Editing a nanobody against a HigA family antidote protein

The target is an addiction module antidote protein of the HigA family, from Verrucomicrobiota.

Target sequence: MKTQSKSQTGAPDRLPNPHPGRILRKHFLEPLQMTQVQLHEATGIPTSRITELIKERRGITADTAIRLARVLGPHPQFWIGLQATYDLEEAMLSKGKEYDALKRYPMPAAVAA

Starting nanobody, numbered sequentially along the chain: QVQLQESGGGLVQAGGSLRLSCAASGTISKFKFIGWYRQAPGKERELVAGIIFGIFPEYADSVKSRFTISRDNAKNTVYLQMNSLKPEDTAVYYCAARRFGSPRADYWGQGTQVTVSS

Co-folded model of the target and the binder:
């Protein structure tokens, strides 16, 4: 049995949880050779906010998502979705046991559907 | 619940090429991350290449330009084309995935051995 390198109790580092700022930097700005100043000029987002976003120190708000979508595509839900999945994973990583302890409230089947 | 099955490993001479495949039991477009890690004896498992959010390929610096990750959604399969192989690429290569909406569930394949002889 050579293919199993680790037990599940000794499982290693989590798989990547990329911040939306990484996506903006690595997969939009860099391939387009677009500077932060150019992005500011196109979207109206302050340069300091763009810097914080690409350094992964700030999240994407609805306003930012709409502005990025208008300029870079594809749609605001794409940018909001990147932020939502990032936040969900970070929360589960830090507080997963707390969330697992919450009990489902009893509901009649018709209401739960 | 997701099962990942690697194939395509083997022995190859330095400078040669191999193509690894990872077949998934679920719809591949629903993976937030799917990709390849490798682990050489005595070393930590390291990321080699991955597709994030279903569309963005990323690569470790040590394999950039030599390896290409791709996917075939119809076959639920991810490929790693490995060119210009070096003895340093010798490792067990693991397919790994995480679905959207399942942030604590990482899925791993059993691994496939790649051996590059000098």
């Amino acid at each position: 049995m050579k293919t199993q390198s680790k037990s599940q109790t000794g499982a290693p580092d989590r798989l990547p949880n990329p911040h939306p700022g990484r996506i903006l930097r690595k997969h939009f700005l860099e391939p387009l050779q677009m500077t932060q100043v150019q992005l500011h000029e196109a979207t109206g987002i302050p340069t300091s906010r763009i810097t914080e976003l690409i350094k992964e120190r700030r999240g994407i708000t609805a306003d930012t998502a709409i502005r990025l979508a208008r300029v870079l595509g594809p749609h605001p839900q794409f940018w909001i979705g990147l932020q939502a999945t990032y936040d969900l994973e970070e929360a589960m990583l830090s507080k997963g046991k707390e969330y697992d302890a919450l009990k489902r409230y009893p509901m009649p089947a018709a209401v739960a559907a | 619940q997701v099962q990942l099955q690697e194939s395509g490993g083997g022995l190859v001479q330095a400078g040669g090429s191999l193509r690894l495949s990872c077949a998934a039991s679920g719809t591949i477009s629903k993976f937030k991350f799917i990709g390849w890690y490798r682990q050489a004896p005595g070393k930590e498992r390291e990321l080699v290449a991955g597709i994030i959010f279903g569309i963005f390929p990323e690569y470790a610096d040590s394999v950039k330009s030599r390896f290409t990750i791709s996917r075939d959604n119809a076959k639920n399969t991810v490929y790693l084309q490995m060119n210009s192989l070096k003895p340093e690429d010798t490792a067990v290569y693991y397919c790994a995935a995480r679905r959207f909406g399942s942030p604590r569930a990482d899925y791993w394949g059993q691994g496939t051995q790649v051996t590059v002889s000098s």

All structures here, and all calls of stronger, weaker or unchanged binding, are computed rather than measured.

The first mutant puts F53N, G101F and R104Y into the nanobody, and predicted binding is about the same. In CDR2, F53 rests against target P18, I23 and L82, whereas the smaller asparagine only grazes P18 and L82. In CDR3, F101 adds packing against target T85, L88 and M92, and Y104 trades a salt bridge to target D100 for hydrogen bonds to the target backbone at M92 and G96. Gains may be offsetting losses. The starting design remains the running best.

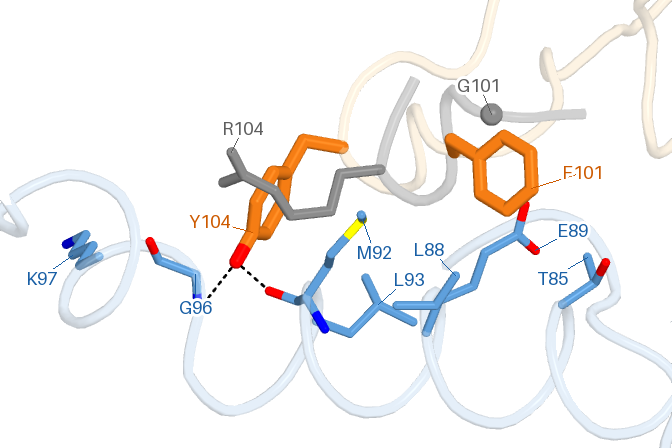
R104Y and G101F near target T85, L88, M92 and G96, with old side chains gray, new ones orange and target residues blue. Here and below, any dashes link polar atoms that lie close in one sampled model; some don't hold up in repeat predictions, and the text doesn't count them.

With I52Y and R98E, predicted binding is much weaker. Binder I52 normally touches target P18 and I23, while R98 in CDR3 forms a salt bridge with target E89. The mutant cannot be placed reliably on the target, so its contacts are unknown. Glutamate could repel E89 and tyrosine could crowd the hydrophobic patch, but neither edit is isolated.

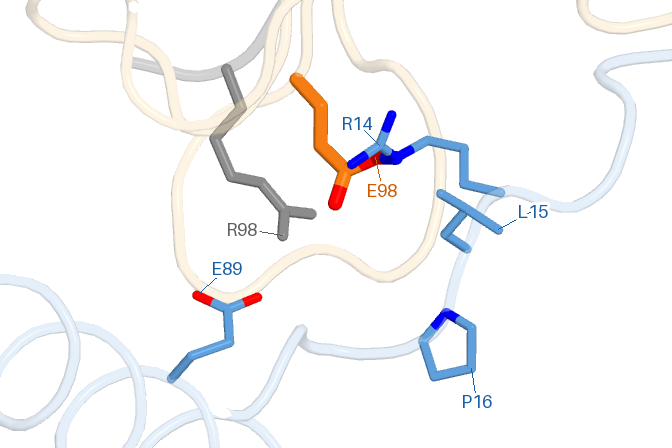
R98E with target R14, L15, P16 and E89.

Combining F56T, R98A and R104L weakens predicted binding sharply. These edits remove a CDR2 ring lying against target I23, H27, F28 and F78, along with the arginines that pair with target E89 and D100. Again no dependable binding geometry emerges, and the cost could come from lost packing, lost charge pairing or both.

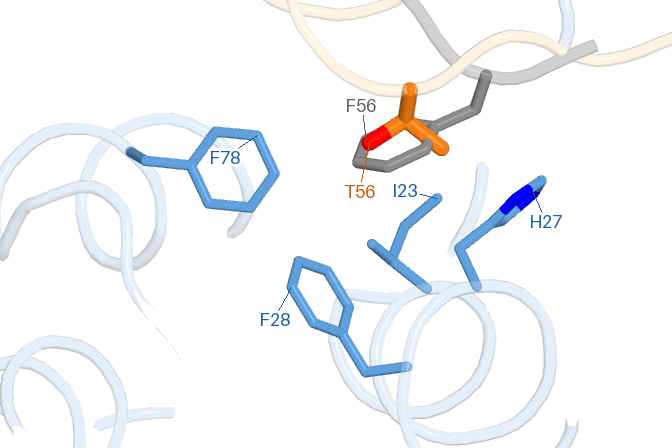
F56T with target I23, H27, F28 and F78.

R98K on its own gives stronger predicted binding. Lysine keeps the salt bridge to target E89 and the contact with target L15, and it still sits near the like charge of target R14. It also packs against E89 and hydrogen bonds to the target backbone at L15 and P16, while binder K32 gains a hydrogen bond to target T85. The compact amine probably fits between the target's loop and helix better than arginine's broad guanidinium group. This mutant becomes the running best.

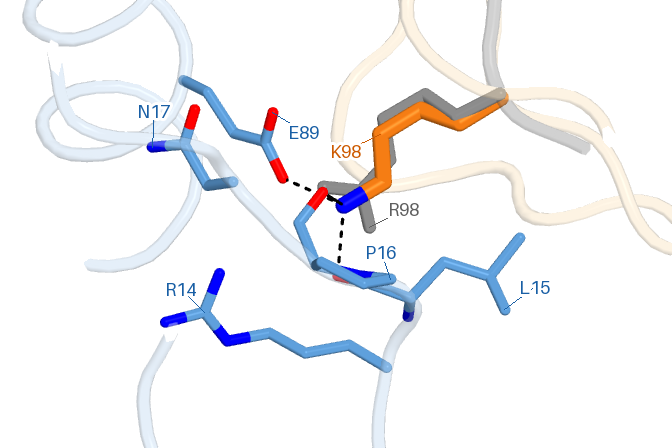
R98K with target R14, L15, P16, N17 and E89.

Adding A97P and Y107H in CDR3 makes predicted binding weaker. Binder A97 only brushes target L15, and neither new residue holds a contact, yet the nanobody shifts on the target. Binder F100 gains packing along the target helix, but hydrogen bonds from binder K32 to target T85 and from framework Q39 to the backbone of target T9 disappear. Proline may distort the base of the loop, though the histidine could also contribute.

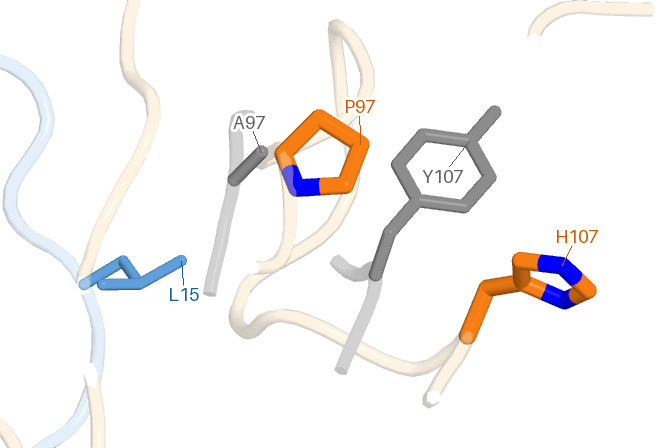
A97P and Y107H with target L15.

F33L, in CDR1, leaves predicted binding essentially unchanged. Phenylalanine covers target L15 and P16, while leucine reaches only P16, and framework contacts with target T9, G10 and P12 also drop away. The full ring seems dispensable here, but the edit is not carried forward.

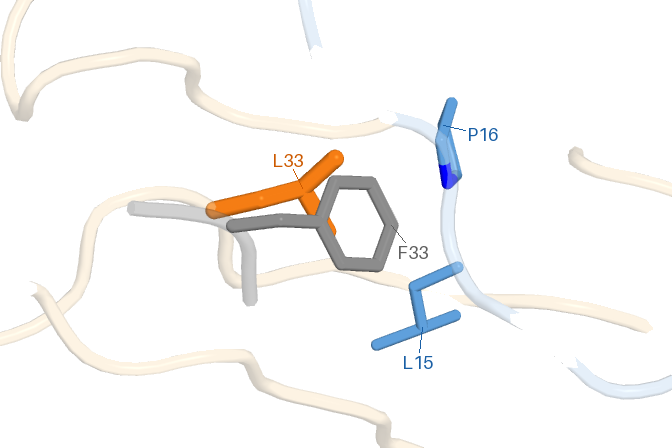
F33L with target L15 and P16.

The next mutant pairs I52L with R104Y, and predicted binding is stronger. The contacts do not explain why. Binder L52 keeps target P18 but loses I23, and Y104 gives up arginine's contact with target G96 and its salt bridge to D100 without finding a stable partner. That salt bridge, at least, appears unnecessary. Both edits join R98K in the running best.

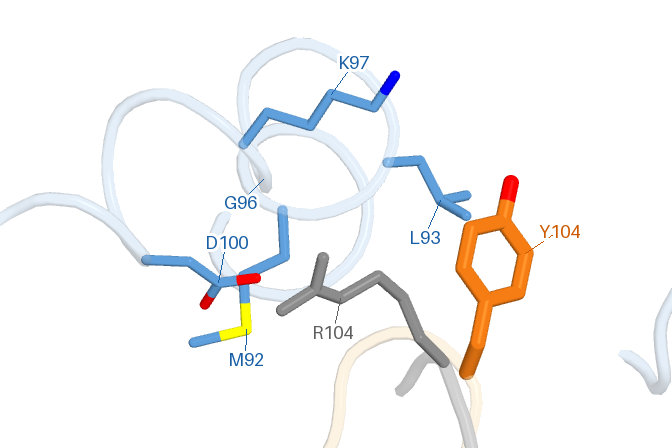
R104Y with target M92, L93, G96, K97 and D100.

After I55R in CDR2, predicted binding stays level. Isoleucine has no lasting contact with the target, and the longer arginine just skims target F78. The position probably lies too far out on the rim for its chemistry to matter much, and I55 stays.

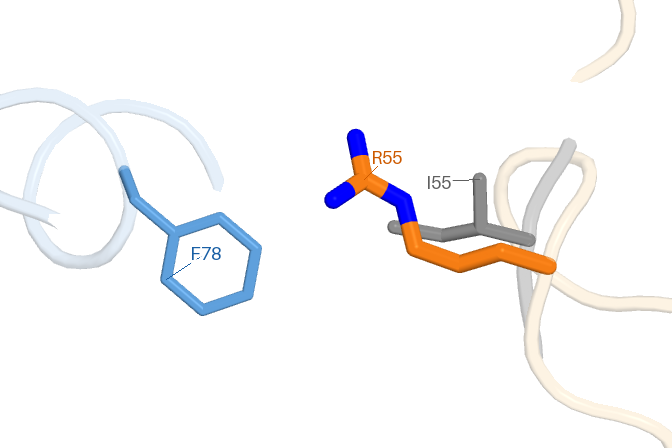
I55R with target F78.

F53W gives weaker predicted binding. In the running best, F53 spans target P18, I23, L82 and T85. Tryptophan keeps L82 and T85 and adds G81, but lets go of P18 and I23. Binder K32 also loses its contact with target P18 and its hydrogen bond to T85. The larger indole seems unable to sit where the phenyl ring does, and may unsettle K32 as it moves.

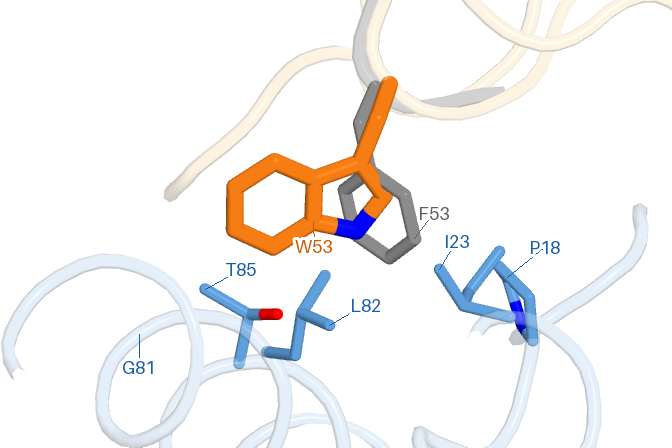
F53W with target P18, I23, G81, L82 and T85.

When F53W comes with P57F and P103Y, predicted binding is again weaker than for the running best. The tryptophan moves in the same way, with the same losses at binder K32, and binder F100 comes off target T85. The other new rings add little, since F57 merely grazes target H27 and Y103 lies against target M92, just as the prolines do. Given its effect alone, F53W is the likely cause.

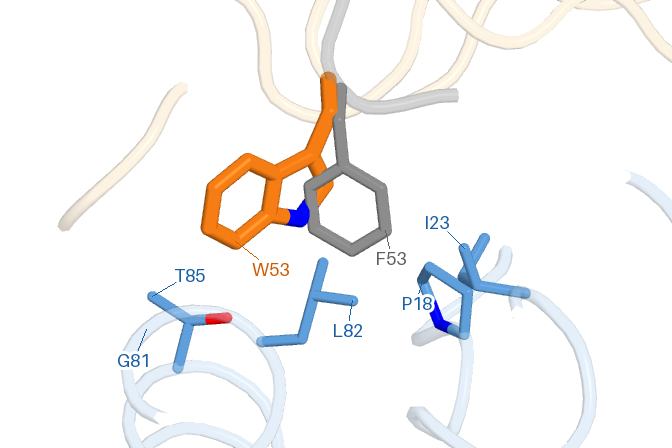
F53W in the combined mutant, with target P18, I23, G81, L82 and T85.

I55R together with R99G makes no real difference to predicted binding. R55 again skims target F78, and CDR3 position 99 has no stable partner as either arginine or glycine. Binder L52 picks up target I23 with no evident benefit. Neither edit is kept from this mutant.

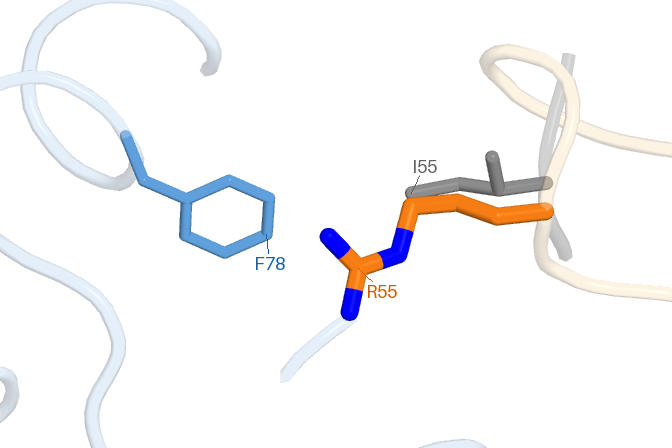
I55R in the paired mutant, with target F78.

For F56L plus P103D, predicted binding comes out weaker. Leucine still meets target I23 and H27 but falls short of F28 and F78, the aromatic residues that binder F56 also reaches. Aspartate loses proline's contact with target M92, and the binder's packing on target P12, P16 and P18 thins out. Both edits give up nonpolar contact, so either could be responsible.

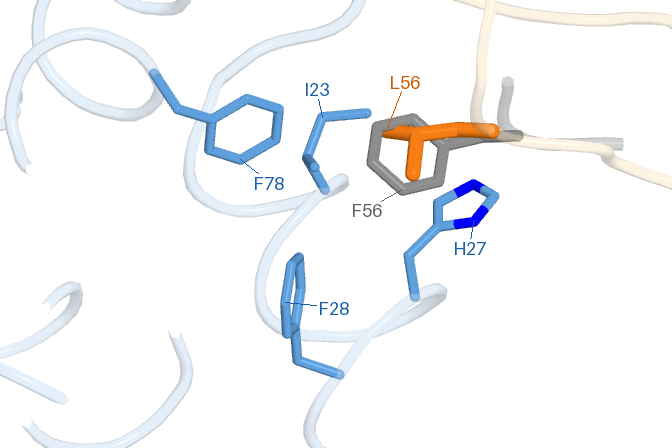
F56L with target I23, H27, F28 and F78.

A mutant carrying F33A, Y104D and Y107F roughly matches the running best in predicted binding. Alanine loses the packing on target L15 and P16, D104 only approaches target R14, and F107 makes no lasting contact. New packing of binder L52 on target I23 and binder P103 on target L93 may compensate. As with F33L, a smaller residue at 33 appears tolerable, but the running best is unchanged.

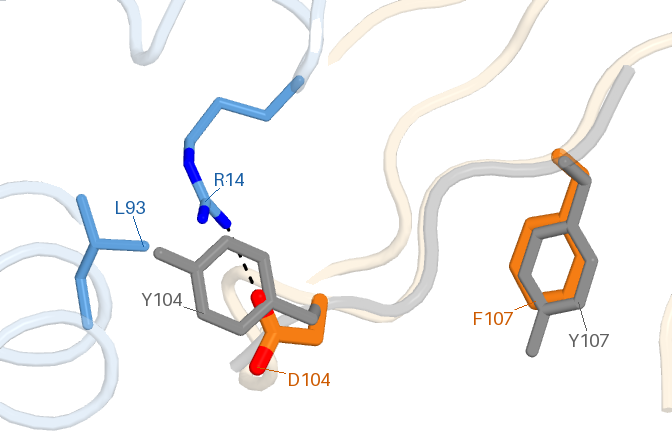
Y104D and Y107F with target R14 and L93.

With G101V and Y104W, predicted binding holds steady. Valine, like the glycine it replaces, finds no stable partner. W104 lies against target M92 and makes a backbone hydrogen bond with target R14, so extra contacts at this position do not necessarily improve a design. These edits are left behind.

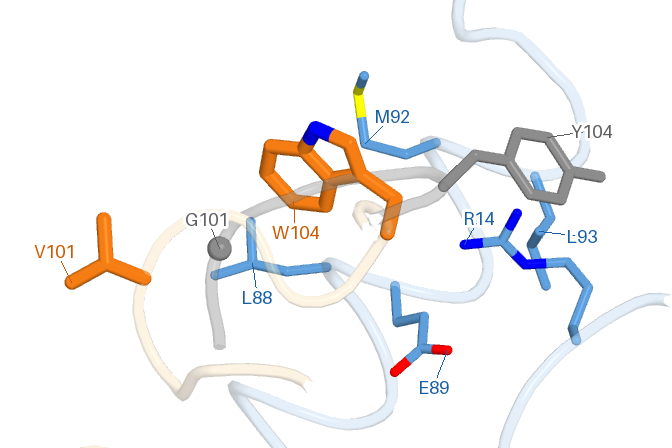
Y104W and G101V with target R14, L88, E89, M92 and L93.

P57H, R99G and G101F together strengthen predicted binding. The edited residues offer little explanation, as H57 only brushes target H27, like proline, and neither G99 nor F101 holds a contact. Between them, binder F100 exchanges packing on target T85 for a backbone hydrogen bond to it, and in this design binder Y104 lies along target L88, E89 and M92. CDR3 may be settling differently against the helix. No single edit can be credited, and both R99G and G101F have appeared in neutral mutants. All three enter the running best.

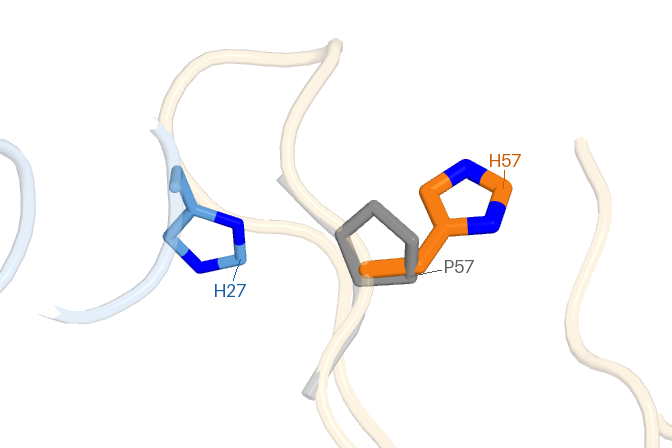
P57H with target H27.

Introducing F56L, Y104V and Y107H leads to weaker predicted binding. L56 again misses target F28 and F78, and the short valine gives up tyrosine's packing on target L88, E89 and M92. H107 has no stable contact. The nanobody shifts, bringing its D106 near the like charge of target E89. Both mutants containing F56L fare worse, which suggests the ring matters, although that edit is never tested alone and Y107H shows the same pattern.

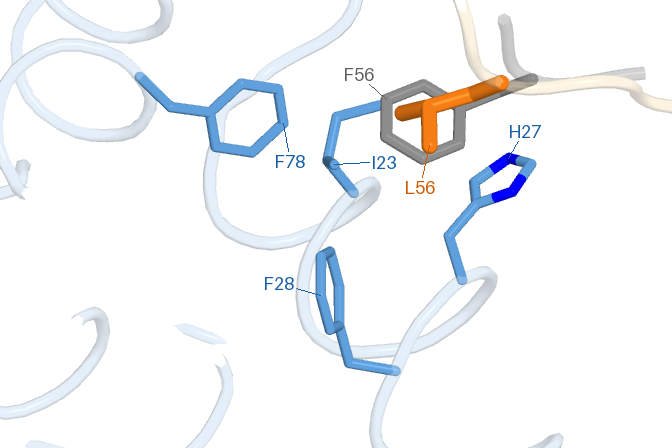
F56L alongside target I23, H27, F28 and F78.

F33W alone makes predicted binding much weaker. Tryptophan keeps target L15 but loses P16, and the hydrogen bonds from binder Q39 to target T9 and from binder F100 to target T85 are lost too. Since leucine and alanine are tolerated here in earlier backgrounds, lost packing is an unlikely explanation by itself. More plausibly, the indole is too bulky and displaces the target loop.

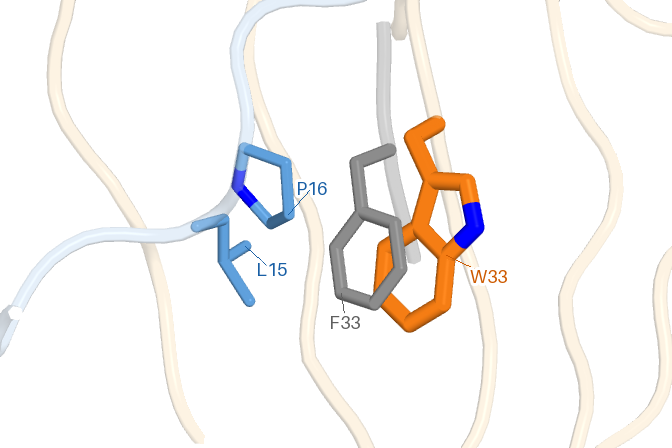
F33W with target L15 and P16.

The best design overall carries I52L, P57H, R98K, R99G, G101F and R104Y. Its predicted binding is much stronger than that of the start, and its interface is modelled with confidence.

Final nanobody: QVQLQESGGGLVQAGGSLRLSCAASGTISKFKFIGWYRQAPGKERELVAGILFGIFHEYADSVKSRFTISRDNAKNTVYLQMNSLKPEDTAVYYCAAKGFFSPYADYWGQGTQVTVSS

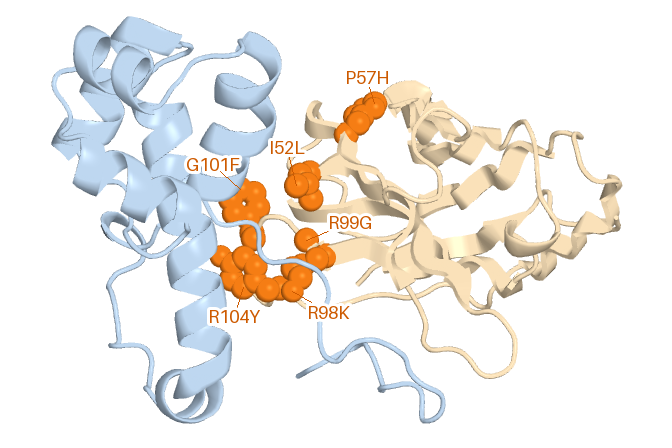
The whole final complex, with the target pale blue, the binder pale orange and side chains that differ from the start as orange spheres.

The predictions favor a binder that holds both the target's loop from T9 to P18 and the neighboring helices. Binder F33, Y37, A96, K98, D106 and W108 surround target L15, while framework Q39 and R45 hydrogen bond to the loop's backbone. Target E89 is met by positive charges at binder 32 and 98, and lysine in place of arginine at 98 is the only gain traced to a single edit. Binder E58 pairs with target R22 and H27, though it is never varied.

On the target's hydrophobic patch, the predictions favor phenylalanine at binder 53, bridging target P18, I23 and L82, and at binder 56, reaching target F28 and F78. An aliphatic residue suits binder 52. Tyrosine at binder 104 can lie along the target helix around M92, with no need for a salt bridge to target D100. Binder H57, G99 and F101 help as a set despite little direct contact, and position 55 accepts either isoleucine or arginine.

The clearest thing to avoid is tryptophan at binder 33 or 53. On the less certain evidence of combined edits, the predictions also disfavor removing or reversing the positive charge at 98, shrinking F56, and placing proline at 97 or histidine at 107.